# Designing a minibinder for a Clostridium integrase domain

The target is a phage integrase SAM-like domain-containing protein from Clostridium tyrobutyricum, possibly just one domain of it.

Target sequence: MRRERIELAKIKQDKTFQKGFEEFILYCRAKNLRETTIKHYKTIMRHVVYKFFKPSTKIRIITPKTIEQFILFLKTNTKENQTSINTAVITLRAILYYFMKLDYMENFKIHSLKVDKKVIETYTDAELQLLLKKPNIKNCTFLE

Starting binder, 78 residues: SELSEAEKAVYREFFEELAASNPDLRDLAREYLALLENGMDPEDALDMVVETALFGGDDFEEELEELERRLEEVRRSQ

Structure prediction before any mutation:
């Protein structure tokens, strides 16, 4: 029985979030991403993402449920608005996709959050009935 | 090197058109527009969105070429 293969696999996949993020930043620099973009990644990580993920978190334990818990945490335990939460998810998704490509964690799709207009819930039942009765472009567009 | 207001408009209008006309890139275009809504510089927002598209396997190269052509036109007329 070869316990050595199991130990080597654990070592290869035992990367911490902080170490993985440092690798992601080096990768971004090697691709000539703008330093202001890299600064955005670092700022969002420091001020939003690390509120939930410890830098010592092992990358291998991150699952789709972890992402759901992160989003819920930002909504319930912080004062981040919806656009800031969306920006944090975009940032996290780029970093986690990098980790998935390197086989540090389980592969899965991280979907975009819908960025709704501010007052989508302002449609009343009466307004919905009006929209359904009159298929008129000026009453039903995404640009309004 | 600050972008002109005309150049900023090219970025915004391009991704608005993309969201309306291309179902395969619609979510990516909406994310770009969300980054602008959050106050991000258009070029930084492009970097972040392109990075996600590359890992997701999206073919974005023709769209980037068209964006650059529109930017060049505006720059020549300034």

The site is mostly helical. It includes the target's Y27, the stretch from L33 to Y41, a helical face from T83 to K101, and a loop around S112. The binder meets it with helices 2 and 3 and the loop between them.

Every structure and binding effect here is computed, not measured. Each round makes swaps in the binder and compares the result with the working design, the best so far.

## The central helices and their polar borders

Problem 1. Is the N38F variant expected to bind less well than the starting design?

Solution. Yes, weaker binding is predicted. N38, on helix 2, hydrogen-bonds to the target's T87. Phenylalanine lies against the target's T83, S84 and T87 but cannot make that bond, and probably suits these hydroxyl groups poorly.

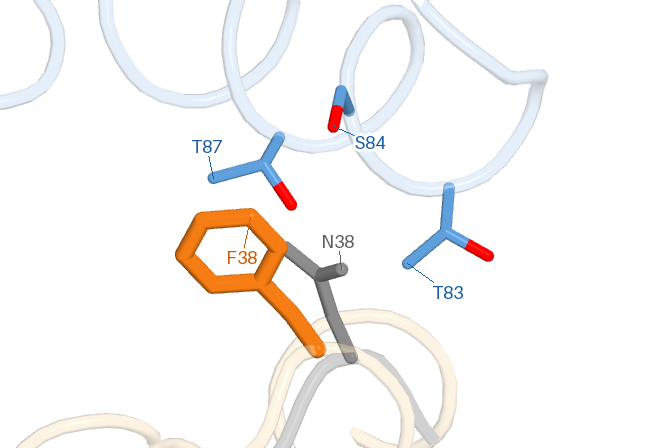
N38F near the target's T83, S84 and T87, with the old side chain gray, the new one orange and target residues blue. The close-ups each come from a single predicted structure, whose polar contacts are dashed; the text goes by what most predictions agree on, which may be fewer bonds.

Problem 2. What do D47T and M48L, both on helix 3, do to predicted affinity?

Solution. They reduce predicted affinity. D47 hydrogen-bonds to the target's T37 and R34 backbone, and threonine does neither. L48 keeps methionine's contacts with the target's Y41 and I90 and adds T91, while the binder's D44 loses the target's H40. The missing bonds may be responsible, but neither swap is isolated.

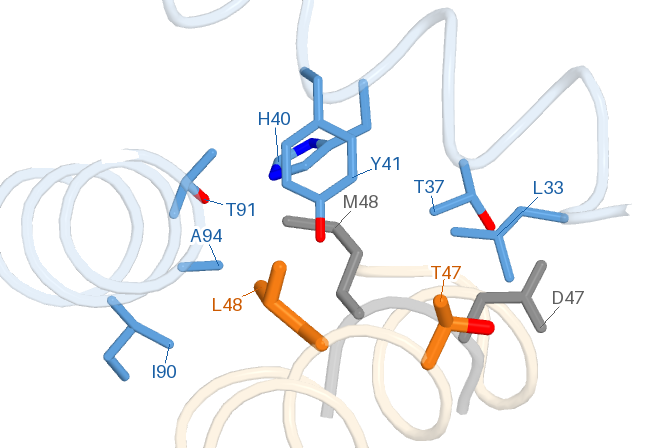
D47T and M48L beside the target's L33, T37, Y41, I90 and T91.

Problem 3. Is N38D with D44T an upgrade for predicted binding?

Solution. Yes, it is a predicted upgrade and becomes the working design. D38 keeps the bond to the target's T87 and adds one to S84. T44, on helix 3, keeps its bond to the target's T36 but gives up those to T37 and H40. The binder's D47 gains a salt bridge to the target's R34 as positions 41 and 44 lose theirs. Less crowding of negative charge may help.

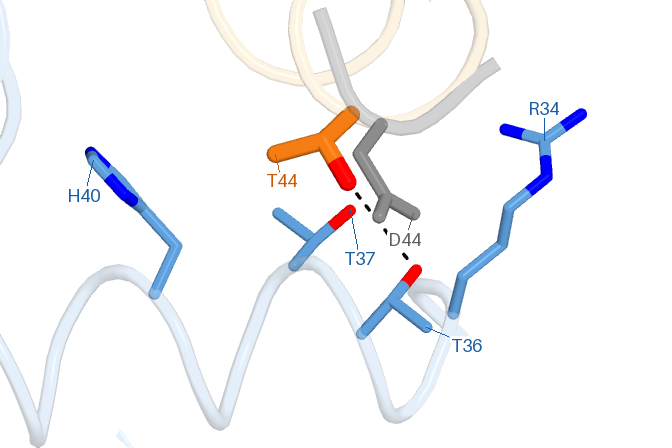
D44T with the target's R34, T36, T37 and H40.

Problem 4. Is M40V with E43D an upgrade or a downgrade?

Solution. Neither: the prediction is a sideways move, so the working design stands. In the loop, valine only grazes the target's H40, where methionine rests. On helix 3, D43 preserves glutamate's salt bridge to the target's R34. Shorter side chains seem tolerable here.

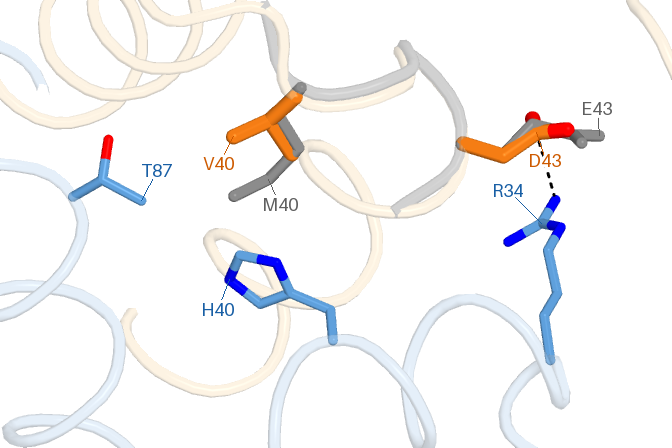
M40V and E43D near the target's R34, H40 and T87, with the old binder overlaid on the new pose.

Problem 5. True or false: E31R with E51D weakens predicted binding.

Solution. True, predicted binding weakens. E31, on helix 2, pairs with the target's R93 and hydrogen-bonds to S112, whereas arginine brings positive charge close to R93. On helix 3, the shorter D51 loses glutamate's links to the target's Y27 and K31. Repulsion and lost reach could each contribute.

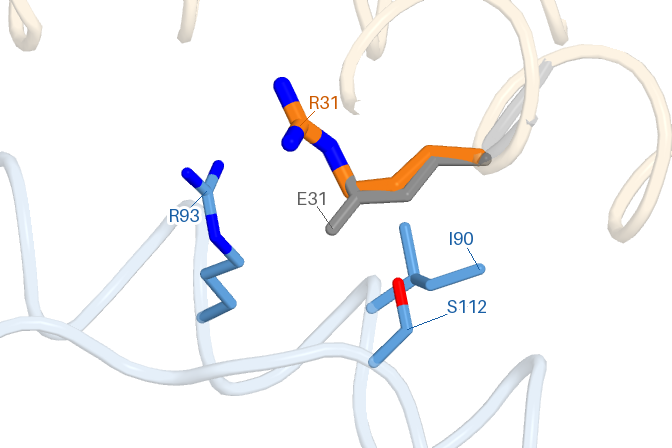
E31R near the target's I90, R93 and S112, with the old binder overlaid on the new pose.

Problem 6. Is poorer binding expected from E31S with A34Q?

Solution. No, better binding is predicted, and both swaps join the working design. S31 replaces the salt bridge to the target's R93 with a hydrogen bond. Q34, also on helix 2, rests on the target's N86, which alanine hardly reaches. The binder's D27 now engages the target's R93 and S112 backbone, perhaps because serine leaves it room.

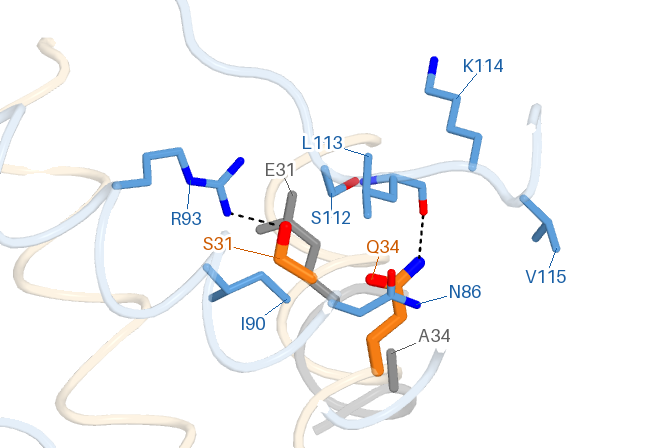
E31S and A34Q with the target's N86, I90, R93 and S112.

## The R34 region and its neighbors

Problem 7. How does D47Y affect predicted affinity?

Solution. It greatly reduces predicted affinity. Aspartate forms a salt bridge with the target's R34 and hydrogen-bonds to that residue's backbone and to T37. Tyrosine loses all of this and just leans on the target's L33. A bulky ring appears to fit this polar spot badly.

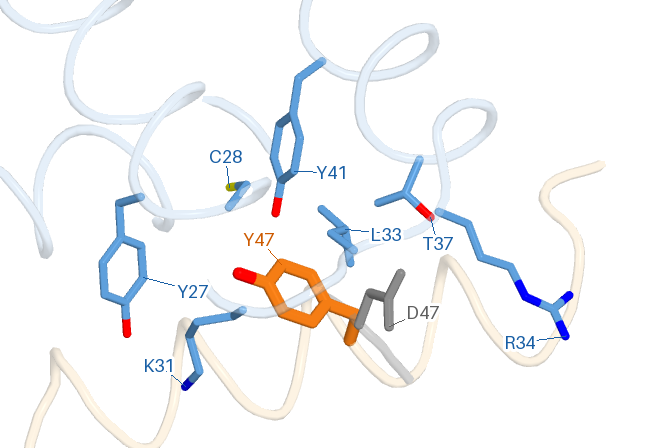
D47Y beside the target's L33, R34 and T37.

Problem 8. Is Q34E with L54M an upgrade?

Solution. No, it is a predicted sideways move and is not kept. E34 loosens glutamine's contact with the target's N86. Position 54, on helix 3, only brushes the target's Y27 with either side chain, so it probably contributes little.

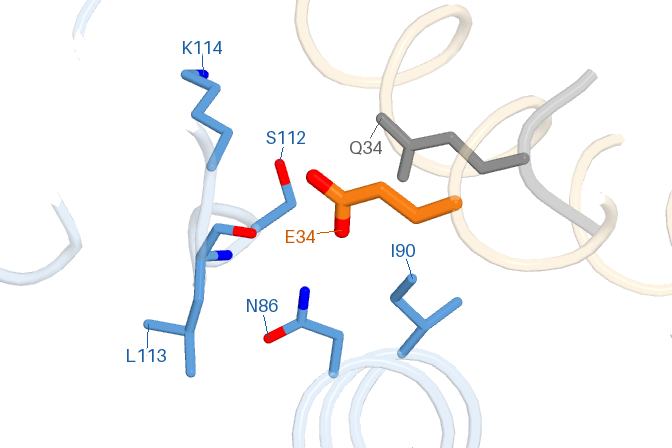
Q34E near the target's N86, I90 and L113.

Problem 9. Is D38I with G56E an upgrade or a downgrade?

Solution. A large predicted downgrade. Isoleucine touches the target's T87 but loses aspartate's hydrogen bond to it and the contact with T83. E56, on helix 3, bonds to the target's Y97, which glycine scarcely meets. The result echoes N38F and suggests that position 38 needs a polar group, although G56E may share the blame.

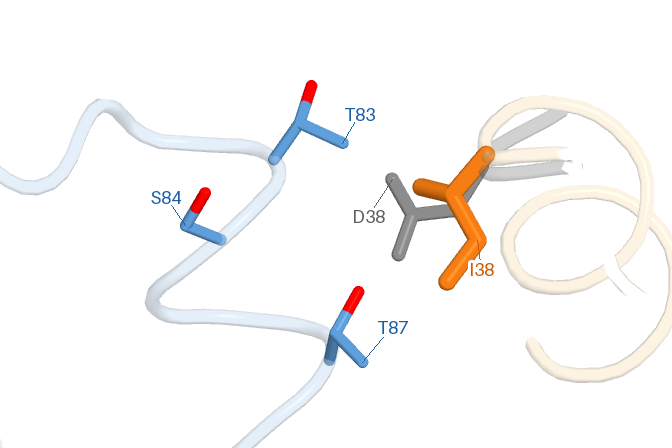
D38I facing the target's T83, S84 and T87.

Problem 10. True or false: D47Q with E51F weakens predicted binding.

Solution. False, predicted binding barely shifts, and the working design stays. Q47 loses the salt bridge but keeps hydrogen bonds to the target's T37 and R34 backbone. F51 trades a bond to the target's Y27 for packing across F24, Y27, C28, K31 and L33. Hydrogen bonding may matter more than charge at 47, unless F51 offsets a loss.

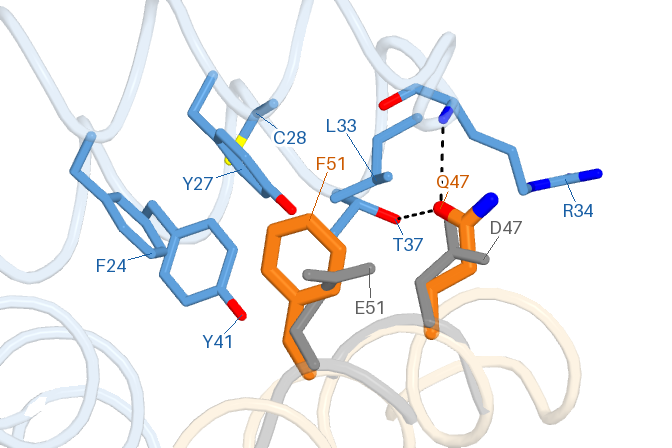
D47Q and E51F with the target's F24, Y27, L33, R34 and T37.

## The H40 and Y41 patch and its flanks

Problem 11. Is the M48I variant expected to bind less well?

Solution. No, better binding is expected, and I48 enters the working design. Methionine touches the target's H40, Y41, I90 and T91, while isoleucine keeps only H40 and Y41. The contacts do not explain the gain, though a less flexible side chain may cost less to fix in place.

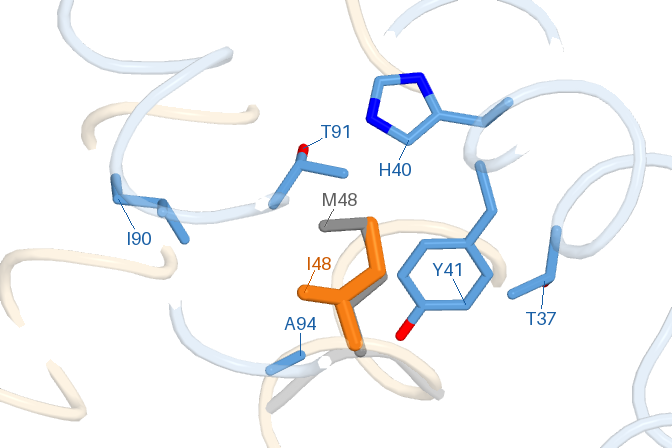
M48I among the target's H40, Y41, I90 and T91.

Problem 12. What does S31A with T44S do to predicted affinity?

Solution. It leaves predicted affinity about level and is set aside. A31 stays on the target's I90 but loses the bond to R93. S44 keeps the bond to the target's T36 and adds one to T37. The pose shifts and helix 2 sheds some packing, so gains and losses may cancel.

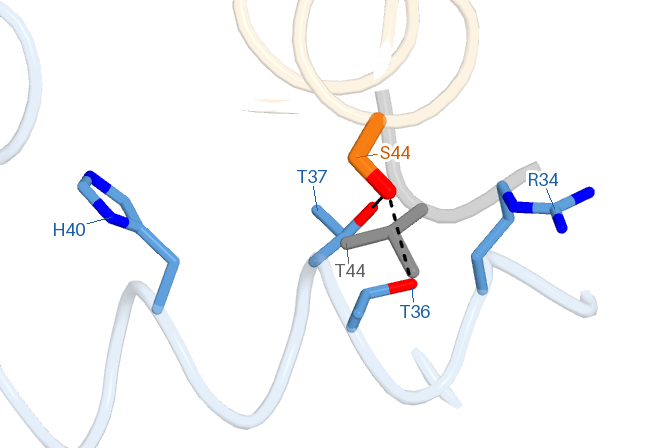
T44S near the target's R34, T36, T37 and H40.

Problem 13. Is D27V with Q34M an upgrade?

Solution. No, the prediction is a sideways move, and neither swap is kept. V27, on helix 2, loses aspartate's links to the target's R93 and S112. M34 still lies on the target's N86 and I90, without glutamine's bond to the L113 backbone. These polar contacts seem dispensable in this pairing.

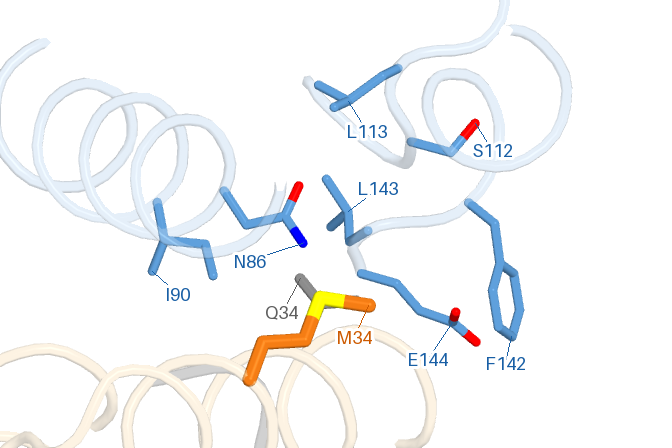
Q34M with the target's N86, I90 and L113.

Problem 14. Is E43L an upgrade or a downgrade?

Solution. Neither is predicted, so E43 remains. Leucine loses the salt bridge to the target's R34 but still rests against it. That bridge probably adds little, perhaps because the binder's D47 also pairs with R34.

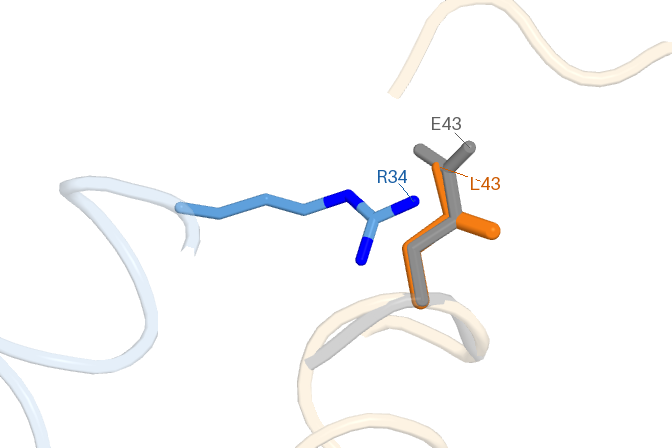
E43L beside the target's R34.

## The tyrosine-rich surfaces

Problem 15. True or false: D27H with F55E weakens predicted binding.

Solution. True, predicted binding weakens. H27 loses the target's R93 and S112 and finds no stable partner. F55, on helix 3, nestles among the target's Y27, Y97, Y98 and K101. Glutamate still touches the tyrosines, bonding to Y27 and pairing with K101. Since position 27 tolerated valine in round 13, replacing the ring with a charge is the likelier cause.

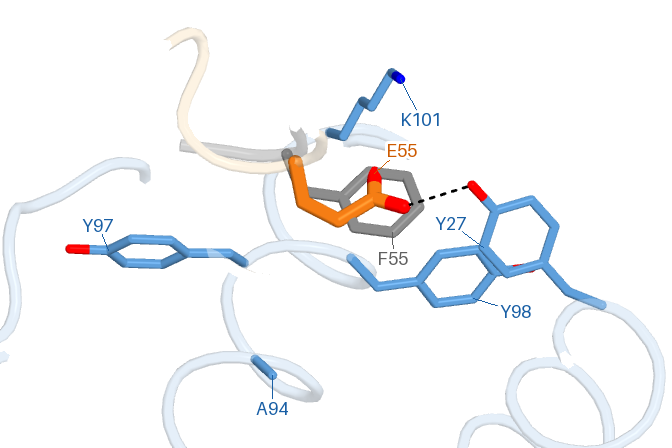
F55E among the target's Y27, Y97, Y98 and K101.

Problem 16. Is poorer binding expected from D27Y with I48E?

Solution. Yes, much weaker binding is predicted. No reliable pose emerges, so the new contacts are unknown. Burying a charge where I48 meets the target's H40 and Y41 could be costly, as could putting a ring where D27 meets the target's R93.

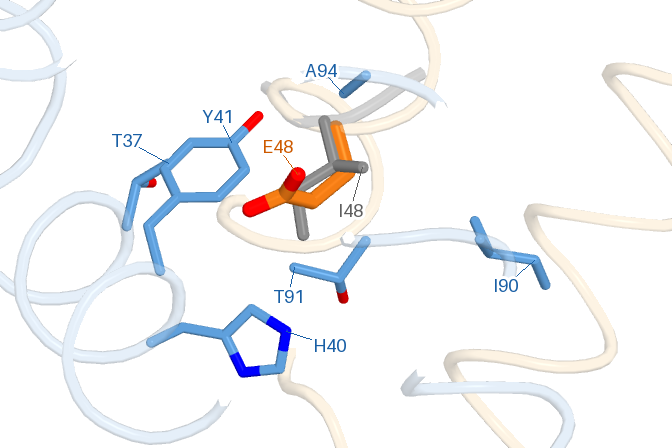
I48E near the target's H40, Y41 and I90, with the variant overlaid on the earlier pose.

Problem 17. How does T44Q with I48S affect predicted affinity?

Solution. It sharply reduces predicted affinity. Q44 bonds to the target's T36 backbone but leaves T37. S48 loses the target's H40 and only skims Y41. The pose shifts, and the binder's D38 loses its bond to the target's T87. Serine may leave a gap that isoleucine fills, though the longer Q44 could also displace the helix.

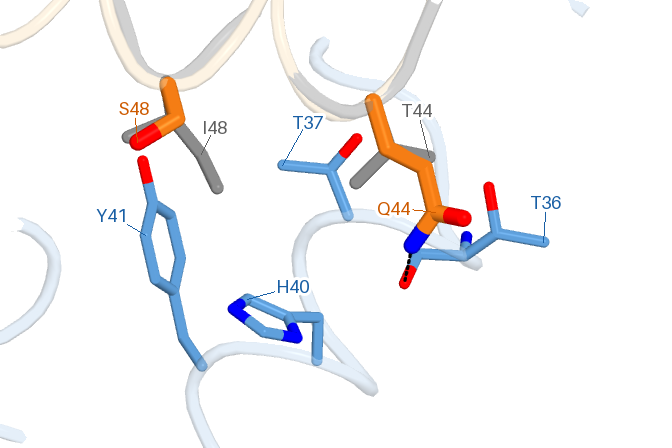
T44Q and I48S near the target's T36, T37, H40 and Y41, with the old binder overlaid on the new pose.

Problem 18. Is E51M an upgrade?

Solution. No, it is a predicted sideways move, so E51 stays. Methionine loses the hydrogen bond to the target's Y27 but packs against F24, Y27 and L33. As with F51, nonpolar contact seems able to substitute for that bond.

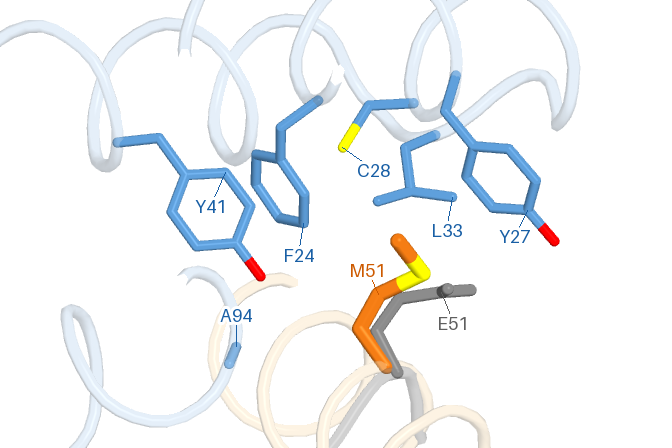
E51M with the target's F24, Y27 and L33.

## The whole interface

The best design is the one from round 11, carrying E31S, A34Q, N38D, D44T and M48I. It is predicted to bind far better than the start, with a confidently modelled interface.

Final sequence: SELSEAEKAVYREFFEELAASNPDLRDLARSYLQLLEDGMDPETALDIVVETALFGGDDFEEELEELERRLEEVRRSQ

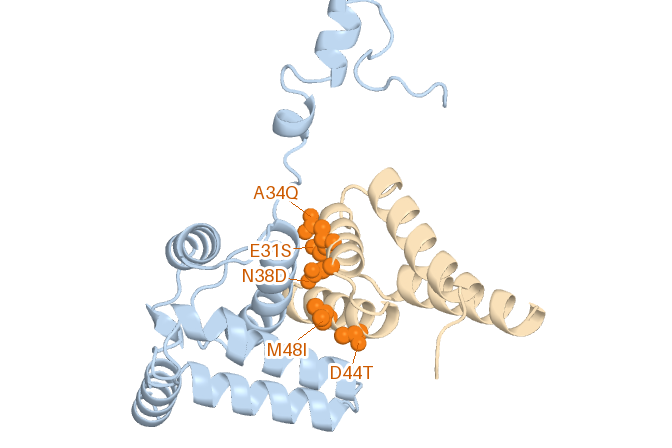
The final complex, with the target pale blue, the binder pale orange and side chains that differ from the start as orange spheres.

Binder positions 38, 47, 48 and 55 appear to carry the interface, although many swaps come in pairs, which limits certainty. The predictions favor aspartate at 38 to bond with the target's T87, and aspartate or perhaps glutamine at 47 to bond with T37 beside R34. They favor isoleucine at 48 against the target's H40 and Y41, and phenylalanine at 55 among its tyrosines.

Around these, the predictions favor a small residue at 31 and a small hydroxyl side chain at 44. Position 51 accepts glutamate, methionine or phenylalanine, all long enough to reach the target's Y27, while 34, 40, 43 and 54 look tolerant. The predictions argue against nonpolar side chains at 38, a bulky ring at 47, polar or charged residues at 48, a charge at 55, and positive charge facing the target's R93.